Biochemist: A glutamate sits among the leucines of a helix in our target, the transcriptional regulator MraZ.

The target sequence is MFRGEFSLTIDSKGRLAVPSRYRERLSEACGGKLVTTISLMNRCLCVYPFPQWQTLEDELKVLPALDRKAQSISHLLIGHASECDMDSHGRILVPQKLRKFAGLDKHVSMVGMVHRFELWDEAAWASTRDTLLGQVPDLLDEPSEALSSLVL

The starting minibinder is SEEEEKARFRANILLQIFQYLLKDARKGDEEAIEDMEEVLEIAKERGKKNPIFKRLYEVLKKIYDKFLKKKAAKEGKKGNQ

Modelled complex:
Amino acid sequence: MFRGEFSLTIDSKGRLAVPSRYRERLSEACGGKLVTTISLMNRCLCVYPFPQWQTLEDELKVLPALDRKAQSISHLLIGHASECDMDSHGRILVPQKLRKFAGLDKHVSMVGMVHRFELWDEAAWASTRDTLLGQVPDLLDEPSEALSSLVL
Amino acid sequence: SEEEEKARFRANILLQIFQYLLKDARKGDEEAIEDMEEVLEIAKERGKKNPIFKRLYEVLKKIYDKFLKKKAAKEGKKGNQ
């Protein structure tokens, strides 16, 4: 569903325009109903169409309820979740607490991740991308969990 | 198909959870290790009926086996012969 990256601007109230390519897909898939939460692995935000969010919630239910780590994952993802439905102008509102978590400033990179898209501070994304590109030779030289992740 | 894409997304969710747990497991967190084993079992059971989850199990098992090998190597350094 979501591929590529876009350089965007977020305003002082936390509004950003979803690229027109994504707007059509979101309208068809979920009527613009979105959920935003934190990333477990990076200092960025993950934005899910509501059906994908429901699937994520269902997967979290299979984790042991009494296990402290499983509860921590659920508290992090669900506890930071915020509905951010796309408005009639194709904009979403990112709450201040989530912007603070991801360090979102005026310049934002939106990165497509197939079933979701991510919101990064533009400088932070550039740095992460450069680090990942520098790691490609090392990934090829070692048996790598990262390469296993890229296969999926 | 839509069903295949949903299964791929569900598999990717389990993979991300597993990788998150692996970070704590490498620090010796036994609860994280137990949770990794639960994710493995879920993938294995689902893999009996769905090839996407069978592939997920194979990927997770390789990651887990590498983790166990490294953990055993550290324990072997505690004065094993």

How are its mutants judged?

Structural biologist: Structures and outcomes alike are computed from predicted interfaces, not measured. Mutations are always in the binder, and each mutant is compared with the parent, the best design so far.

Biochemist: What does Ile42Ala + Val59Gly do?

Structural biologist: Ile42 rests against target Val62, while Val59 has no regular partner. The pair is expected to be neutral. Ala42 loses that contact and binder Ala11 reaches target Leu150, perhaps compensating.

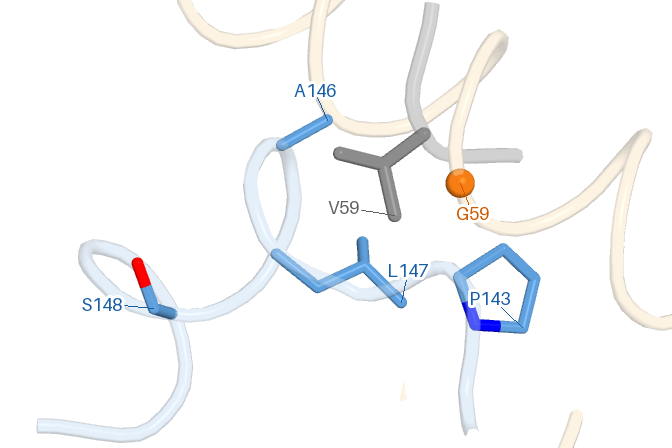
Val59Gly near target Pro143, Ala146 and Leu147, with the old residue gray, the new orange and the target's blue. The close-ups each come from a single predicted structure, whose polar contacts are dashed; the text follows the consensus of the predictions, so the two can differ.

Biochemist: And Phe9Ile + Glu31Ser + Ile63Val?

Structural biologist: Phe9 nestles among target Tyr48, Gln52, Thr55 and His115; Glu31 grazes target Arg68; Ile63 makes no lasting contact. Little change is expected. Ile9 trades target Tyr48 for Leu56, and Ser31 hydrogen-bonds to target Asp67. Position 9 apparently tolerates another hydrophobic side chain.

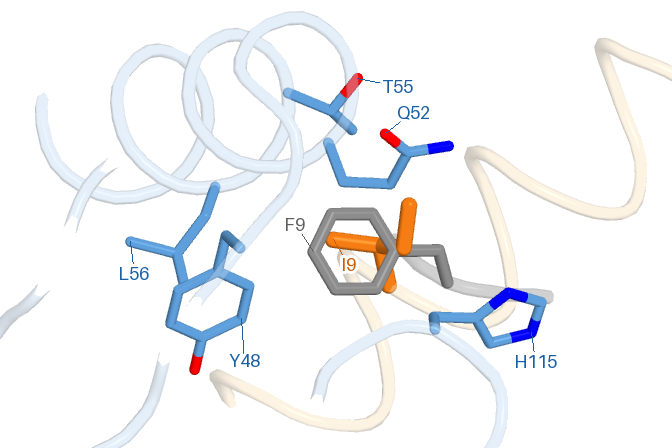
Phe9Ile among target Tyr48, Gln52, Thr55, Leu56 and His115.

Biochemist: What about Glu31Gln + Asp35Glu?

Structural biologist: Glu31 skims target Arg68, and Asp35 lies near the similarly charged target Asp67. This is expected neither to help nor to hurt. Glu35 reaches target Leu66, Lys69 and the Asp67 backbone, but its negative charge may offset those gains.

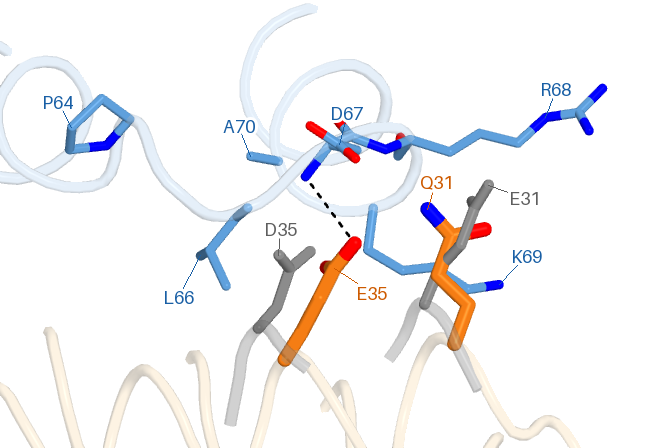
Asp35Glu and Glu31Gln beside target Leu66, Asp67, Arg68 and Lys69.

Biochemist: Val59Leu + Lys66Arg?

Structural biologist: Val59 lacks a steady partner, and Lys66 touches target Pro143. The expected effect is negligible, although Leu59 meets target Val151 and Arg66 forms a salt bridge with target Asp141. The contacts don't explain why nothing improves.

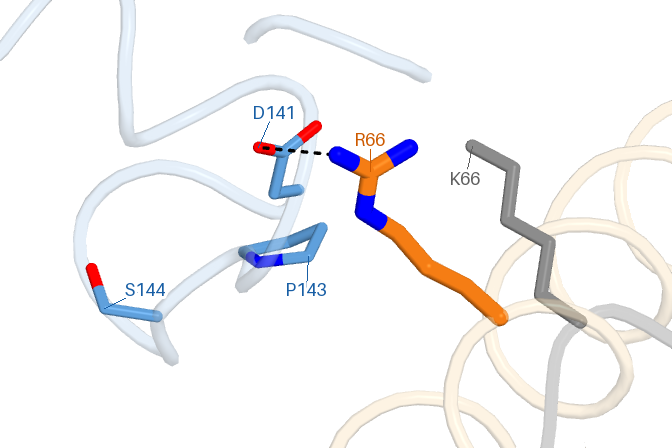
Lys66Arg near target Asp141 and Pro143.

Biochemist: How does Phe9Met + Arg10Ala + Leu15Val fare?

Structural biologist: Phe9 sits by target Tyr48, Arg10 forms a salt bridge with target Glu59, and Leu15 touches target Leu152. These mutations are expected to hurt badly. The binder cannot be placed reliably, possibly because it loses charge pairing and packing together.

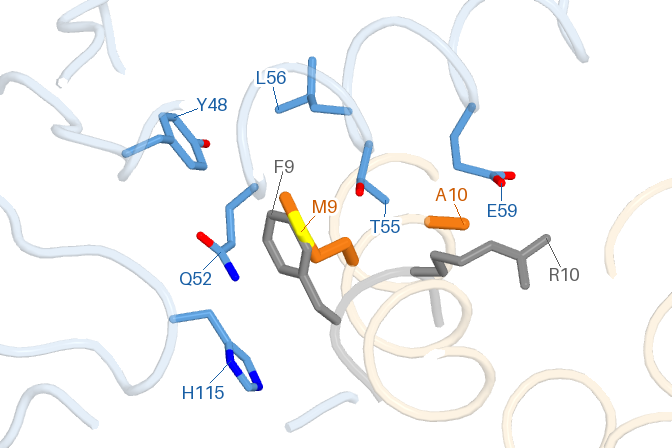
Phe9Met and Arg10Ala with target Tyr48, Thr55 and Glu59.

Biochemist: And Leu22Phe + Glu31Arg?

Structural biologist: Leu22 has no stable target contact, and Glu31 only brushes target Arg68. No real difference is expected. Phe22 and Arg31 stay similarly peripheral, which may be why even a charge reversal is tolerated.

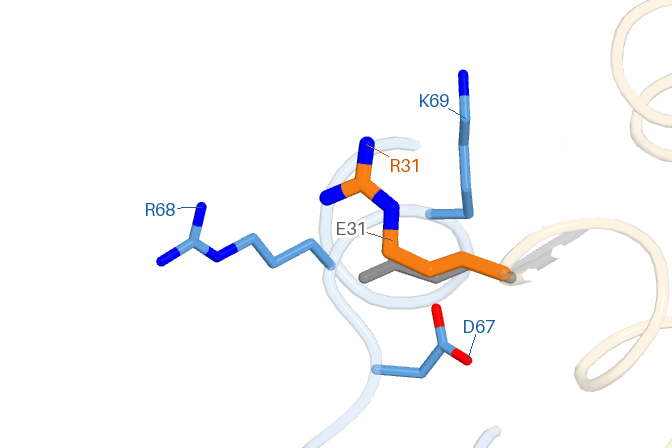
Glu31Arg beside target Asp67 and Arg68.

Biochemist: What about Arg10Gln + Leu21Asp?

Structural biologist: Arg10 contacts target Thr55 and Glu59, while Leu21 lies against target Lys69. The pair is expected to hurt greatly, and no dependable arrangement emerges. Removing the salt bridge or putting a charge at a packing position could each be responsible.

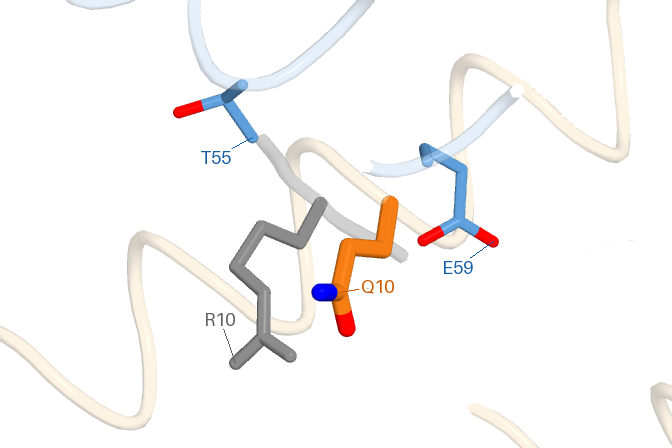
Arg10Gln with target Thr55 and Glu59.

Biochemist: Leu14Met + Glu31Tyr?

Structural biologist: The old residues lightly touch target Glu59 and Arg68, respectively. This mutant is expected to match the parent. Tyr31 leans on target Arg68, but binder Gln16 loses its hydrogen bond to target Arg116, perhaps an even trade.

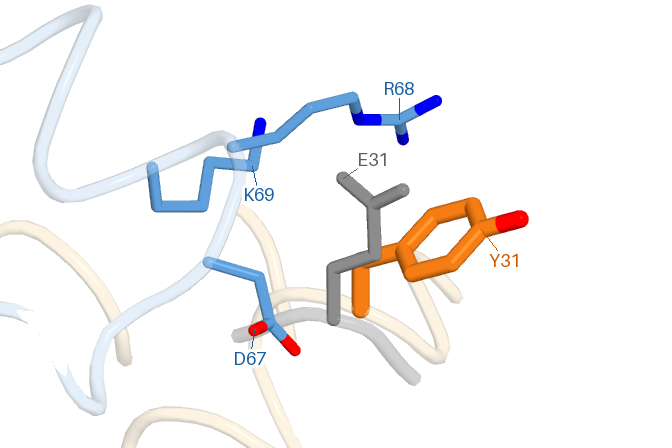
Glu31Tyr near target Asp67, Arg68 and Lys69.

Biochemist: What happens with Leu15Met + Ile17Leu + Tyr20Asn?

Structural biologist: Leu15 meets target Leu152, Ile17 meets target Leu63, and Tyr20 covers target Leu40, Met41 and Ile73. Together, the mutations are expected to hurt severely, leaving the binder's position uncertain. I suspect small, polar Asn20 covers that hydrophobic patch poorly, though its effect isn't isolated.

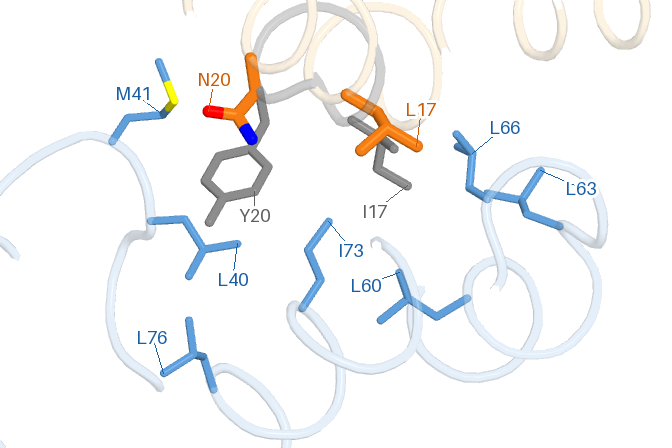
Tyr20Asn and Ile17Leu with target Leu40, Met41, Leu63 and Ile73.

Biochemist: And Tyr20Asp + Asp29Glu + Glu34Asp?

Structural biologist: Tyr20 covers that patch, Asp29 pairs with target Lys69, and Glu34 lies near target Asp67. This is expected to hurt a great deal. Asp20 takes over the salt bridge, while Glu29 and Asp34 have no steady partners. A charge pair probably cannot replace the ring's packing.

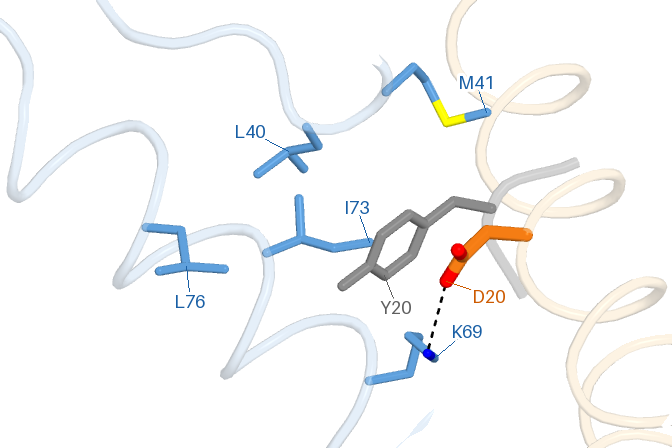
Tyr20Asp among target Leu40, Met41, Lys69 and Ile73.

Biochemist: How about Asp35Asn + Arg46Asn + Lys66Asn?

Structural biologist: Asp35 neighbours target Asp67, Arg46 pairs with target Glu59, and Lys66 touches target Pro143. The combination is expected to hurt sharply. With no trustworthy model of the complex, blaming the loss of Arg46's salt bridge is only a guess.

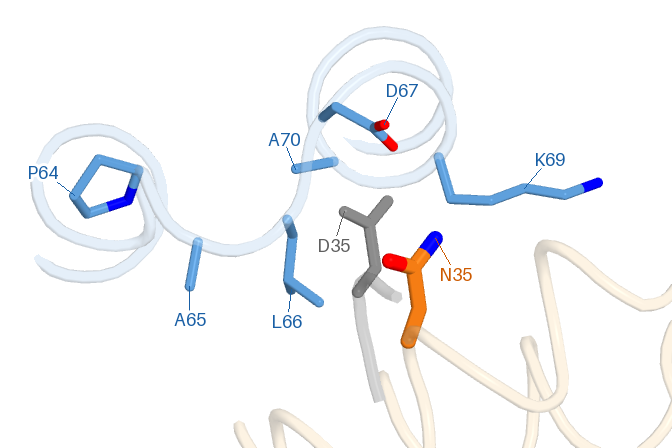
Asp35Asn near target Asp67 and Lys69.

Biochemist: Arg10Phe + Ile17Arg + Glu38Gln?

Structural biologist: Arg10 pairs with target Glu59, Ile17 rests on target Leu63, and Glu38 has no consistent partner. These are expected to hurt heavily, and the docking is unresolved. Plausibly, charge is removed where it suits the target and added against a hydrophobic surface.

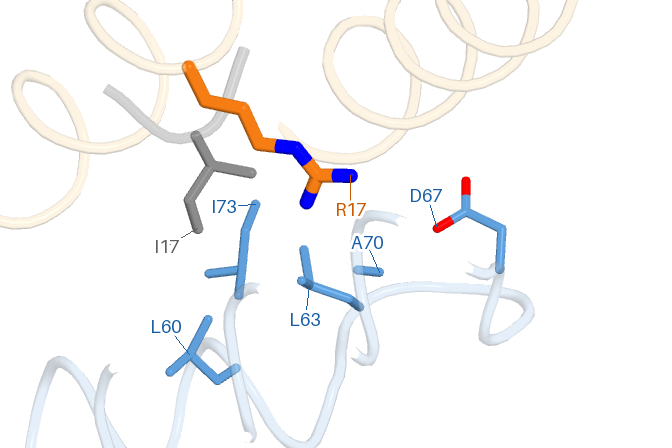
Ile17Arg with target Leu60, Leu63 and Ile73.

Biochemist: What does Lys23Arg + Val39Ala do?

Structural biologist: Lys23 lies on target Met41, and Val39 makes no lasting contact. The expected result is essentially unchanged. Arg23 keeps that packing and adds a hydrogen bond to the same residue's backbone, apparently worth little here.

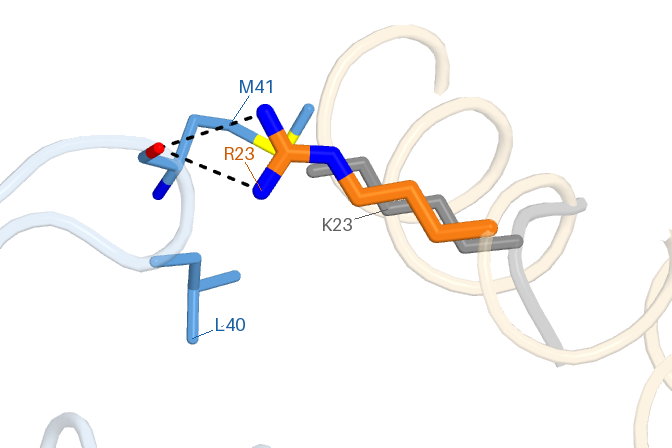
Lys23Arg beside target Leu40 and Met41.

Biochemist: And Phe9Thr + Arg10Asn + Gln19Gly?

Structural biologist: Phe9 and Arg10 engage the target helix around Thr55, while Gln19 has no regular partner. This mutant is expected to hurt the design markedly. Its placement is unreliable; lost packing, lost charge and a helix-loosening glycine could all contribute.

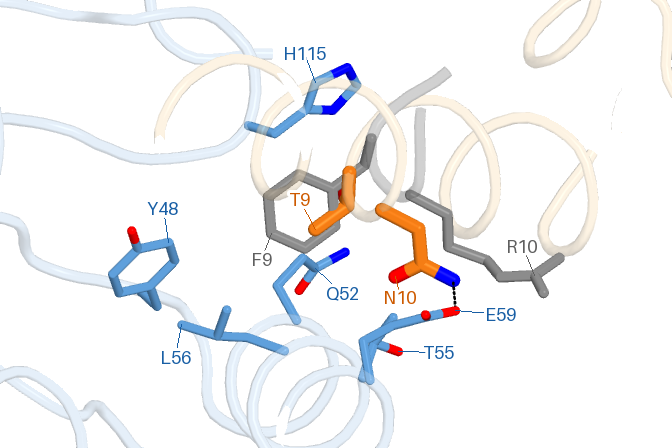
Phe9Thr and Arg10Asn with target Tyr48, Thr55 and Glu59.

Biochemist: What about Tyr20Leu + Leu21Gly + Arg46Glu?

Structural biologist: Tyr20 covers the target's Leu40 patch, Leu21 touches target Lys69, and Arg46 pairs with target Glu59. The set is expected to hurt greatly. No convincing complex results, perhaps because packing shrinks while Glu46 would repel target Glu59.

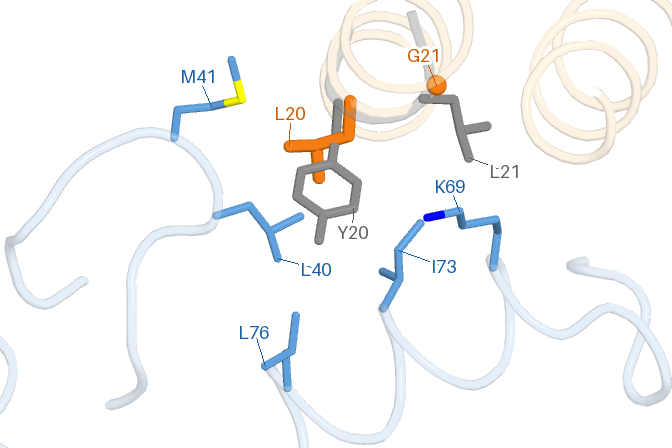
Tyr20Leu and Leu21Gly, overlaid on the parent's pose, near target Leu40, Met41, Lys69 and Ile73.

Biochemist: How does Asp35Ala + Arg55Lys fare?

Structural biologist: Asp35 sits close to target Asp67, and Arg55 has no steady partner. The pair is expected to help, and this mutant becomes the parent. Ala35 grazes target Asp67 and Lys69, while Lys55 brushes target Ser149 and Leu150. Relief of charge repulsion seems likely, though neither mutation appears alone. Asp35Asn also removes that charge, but its companion mutations may mask any benefit.

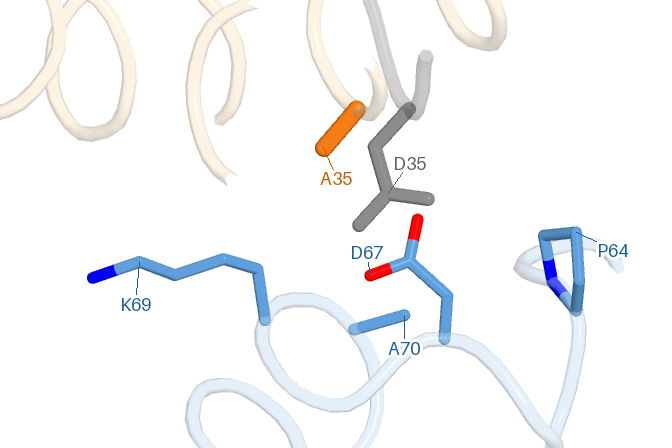
Asp35Ala near target Pro64, Asp67 and Lys69.

Biochemist: And Gln16Tyr + Asp24Asn + Glu38Gln?

Structural biologist: In this parent, Gln16 hydrogen-bonds to target Arg116, Asp24 pairs with target Lys69, and Glu38 touches target Pro64 near target Asp67. These mutations are expected to help, and all carry forward. Tyr16 lies against target Leu40 and Met41, hydrogen-bonding to the former's backbone. Gln38 keeps its packing without the charge, while Asn24 gives up the salt bridge. Better hydrophobic coverage and less repulsion may outweigh that loss.

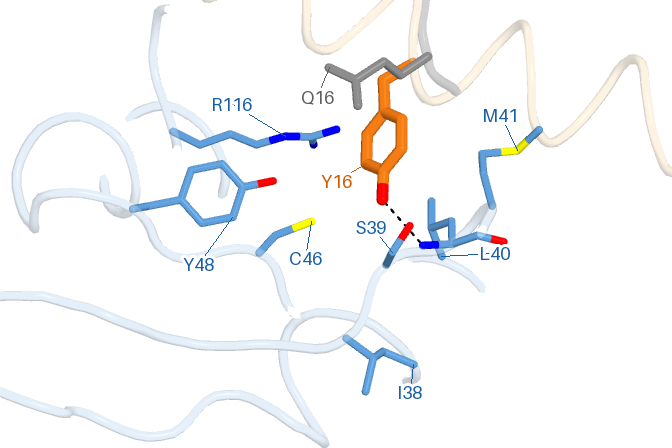
Gln16Tyr with target Leu40, Met41 and Arg116.

Biochemist: What about Phe9Leu + Ile13Tyr + Arg46Asn?

Structural biologist: Phe9 sits by target Tyr48; Ile13 touches target Thr55, Leu56 and Glu59; Arg46 pairs with that glutamate. This is expected to hurt, so the parent stays. Tyr13 reaches target Tyr48 and the Gln52 backbone, but Leu9 loses target Tyr48 and Asn46 makes no salt bridge. The losses probably exceed the gains.

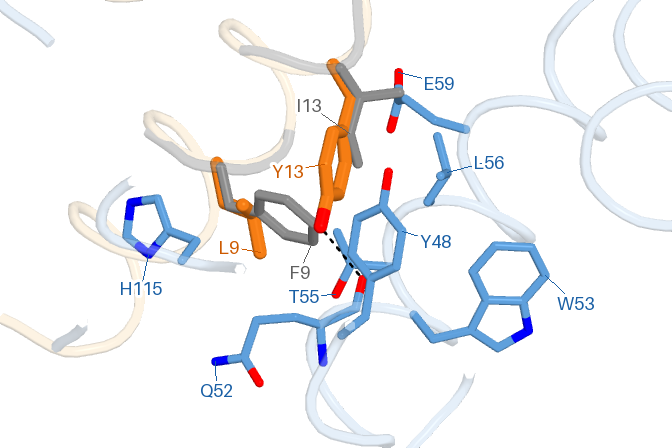
Ile13Tyr and Phe9Leu among target Tyr48, Gln52, Thr55 and Glu59.

Biochemist: Which design is best overall?

Structural biologist: The one carrying Gln16Tyr + Asp24Asn + Asp35Ala + Glu38Gln + Arg55Lys, predicted to be far better than the start, with a confidently modelled interface.

Its sequence is SEEEEKARFRANILLYIFQYLLKNARKGDEEAIEAMEQVLEIAKERGKKNPIFKKLYEVLKKIYDKFLKKKAAKEGKKGNQ

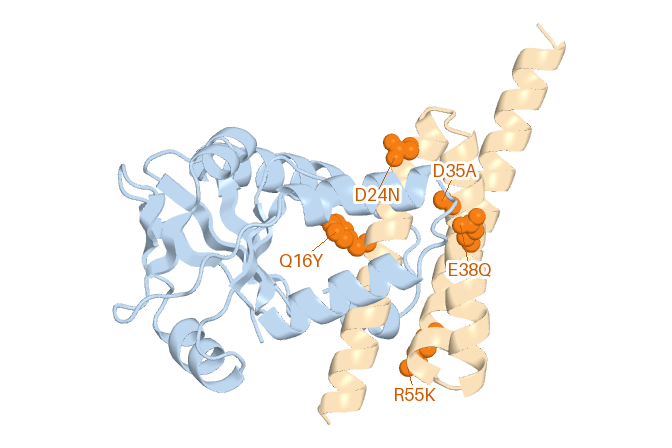
The final complex, with the target pale blue, the binder pale orange and side chains that differ from the start as orange spheres.

Biochemist: So what does MraZ want from a binder?

Structural biologist: The predictions favor an interface carried by the binder's first helix: hydrophobic side chains at 9 and 13 against the target's Thr55 region, tyrosines at 16 and 20 over target Leu40 and Met41, and leucine at 21 against target Lys69 and Ile73. They also favor arginines at binder positions 10 and 46 to pair with target Glu59, and uncharged residues at 35 and 38 near target Asp67. Binder position 31 is permissive.

Because the mutations come in groups, these preferences are inferences. They argue against removing either arginine, shrinking binder Tyr20, putting charges at binder positions 17, 20 or 21, and crowding target Asp67 with acidic side chains.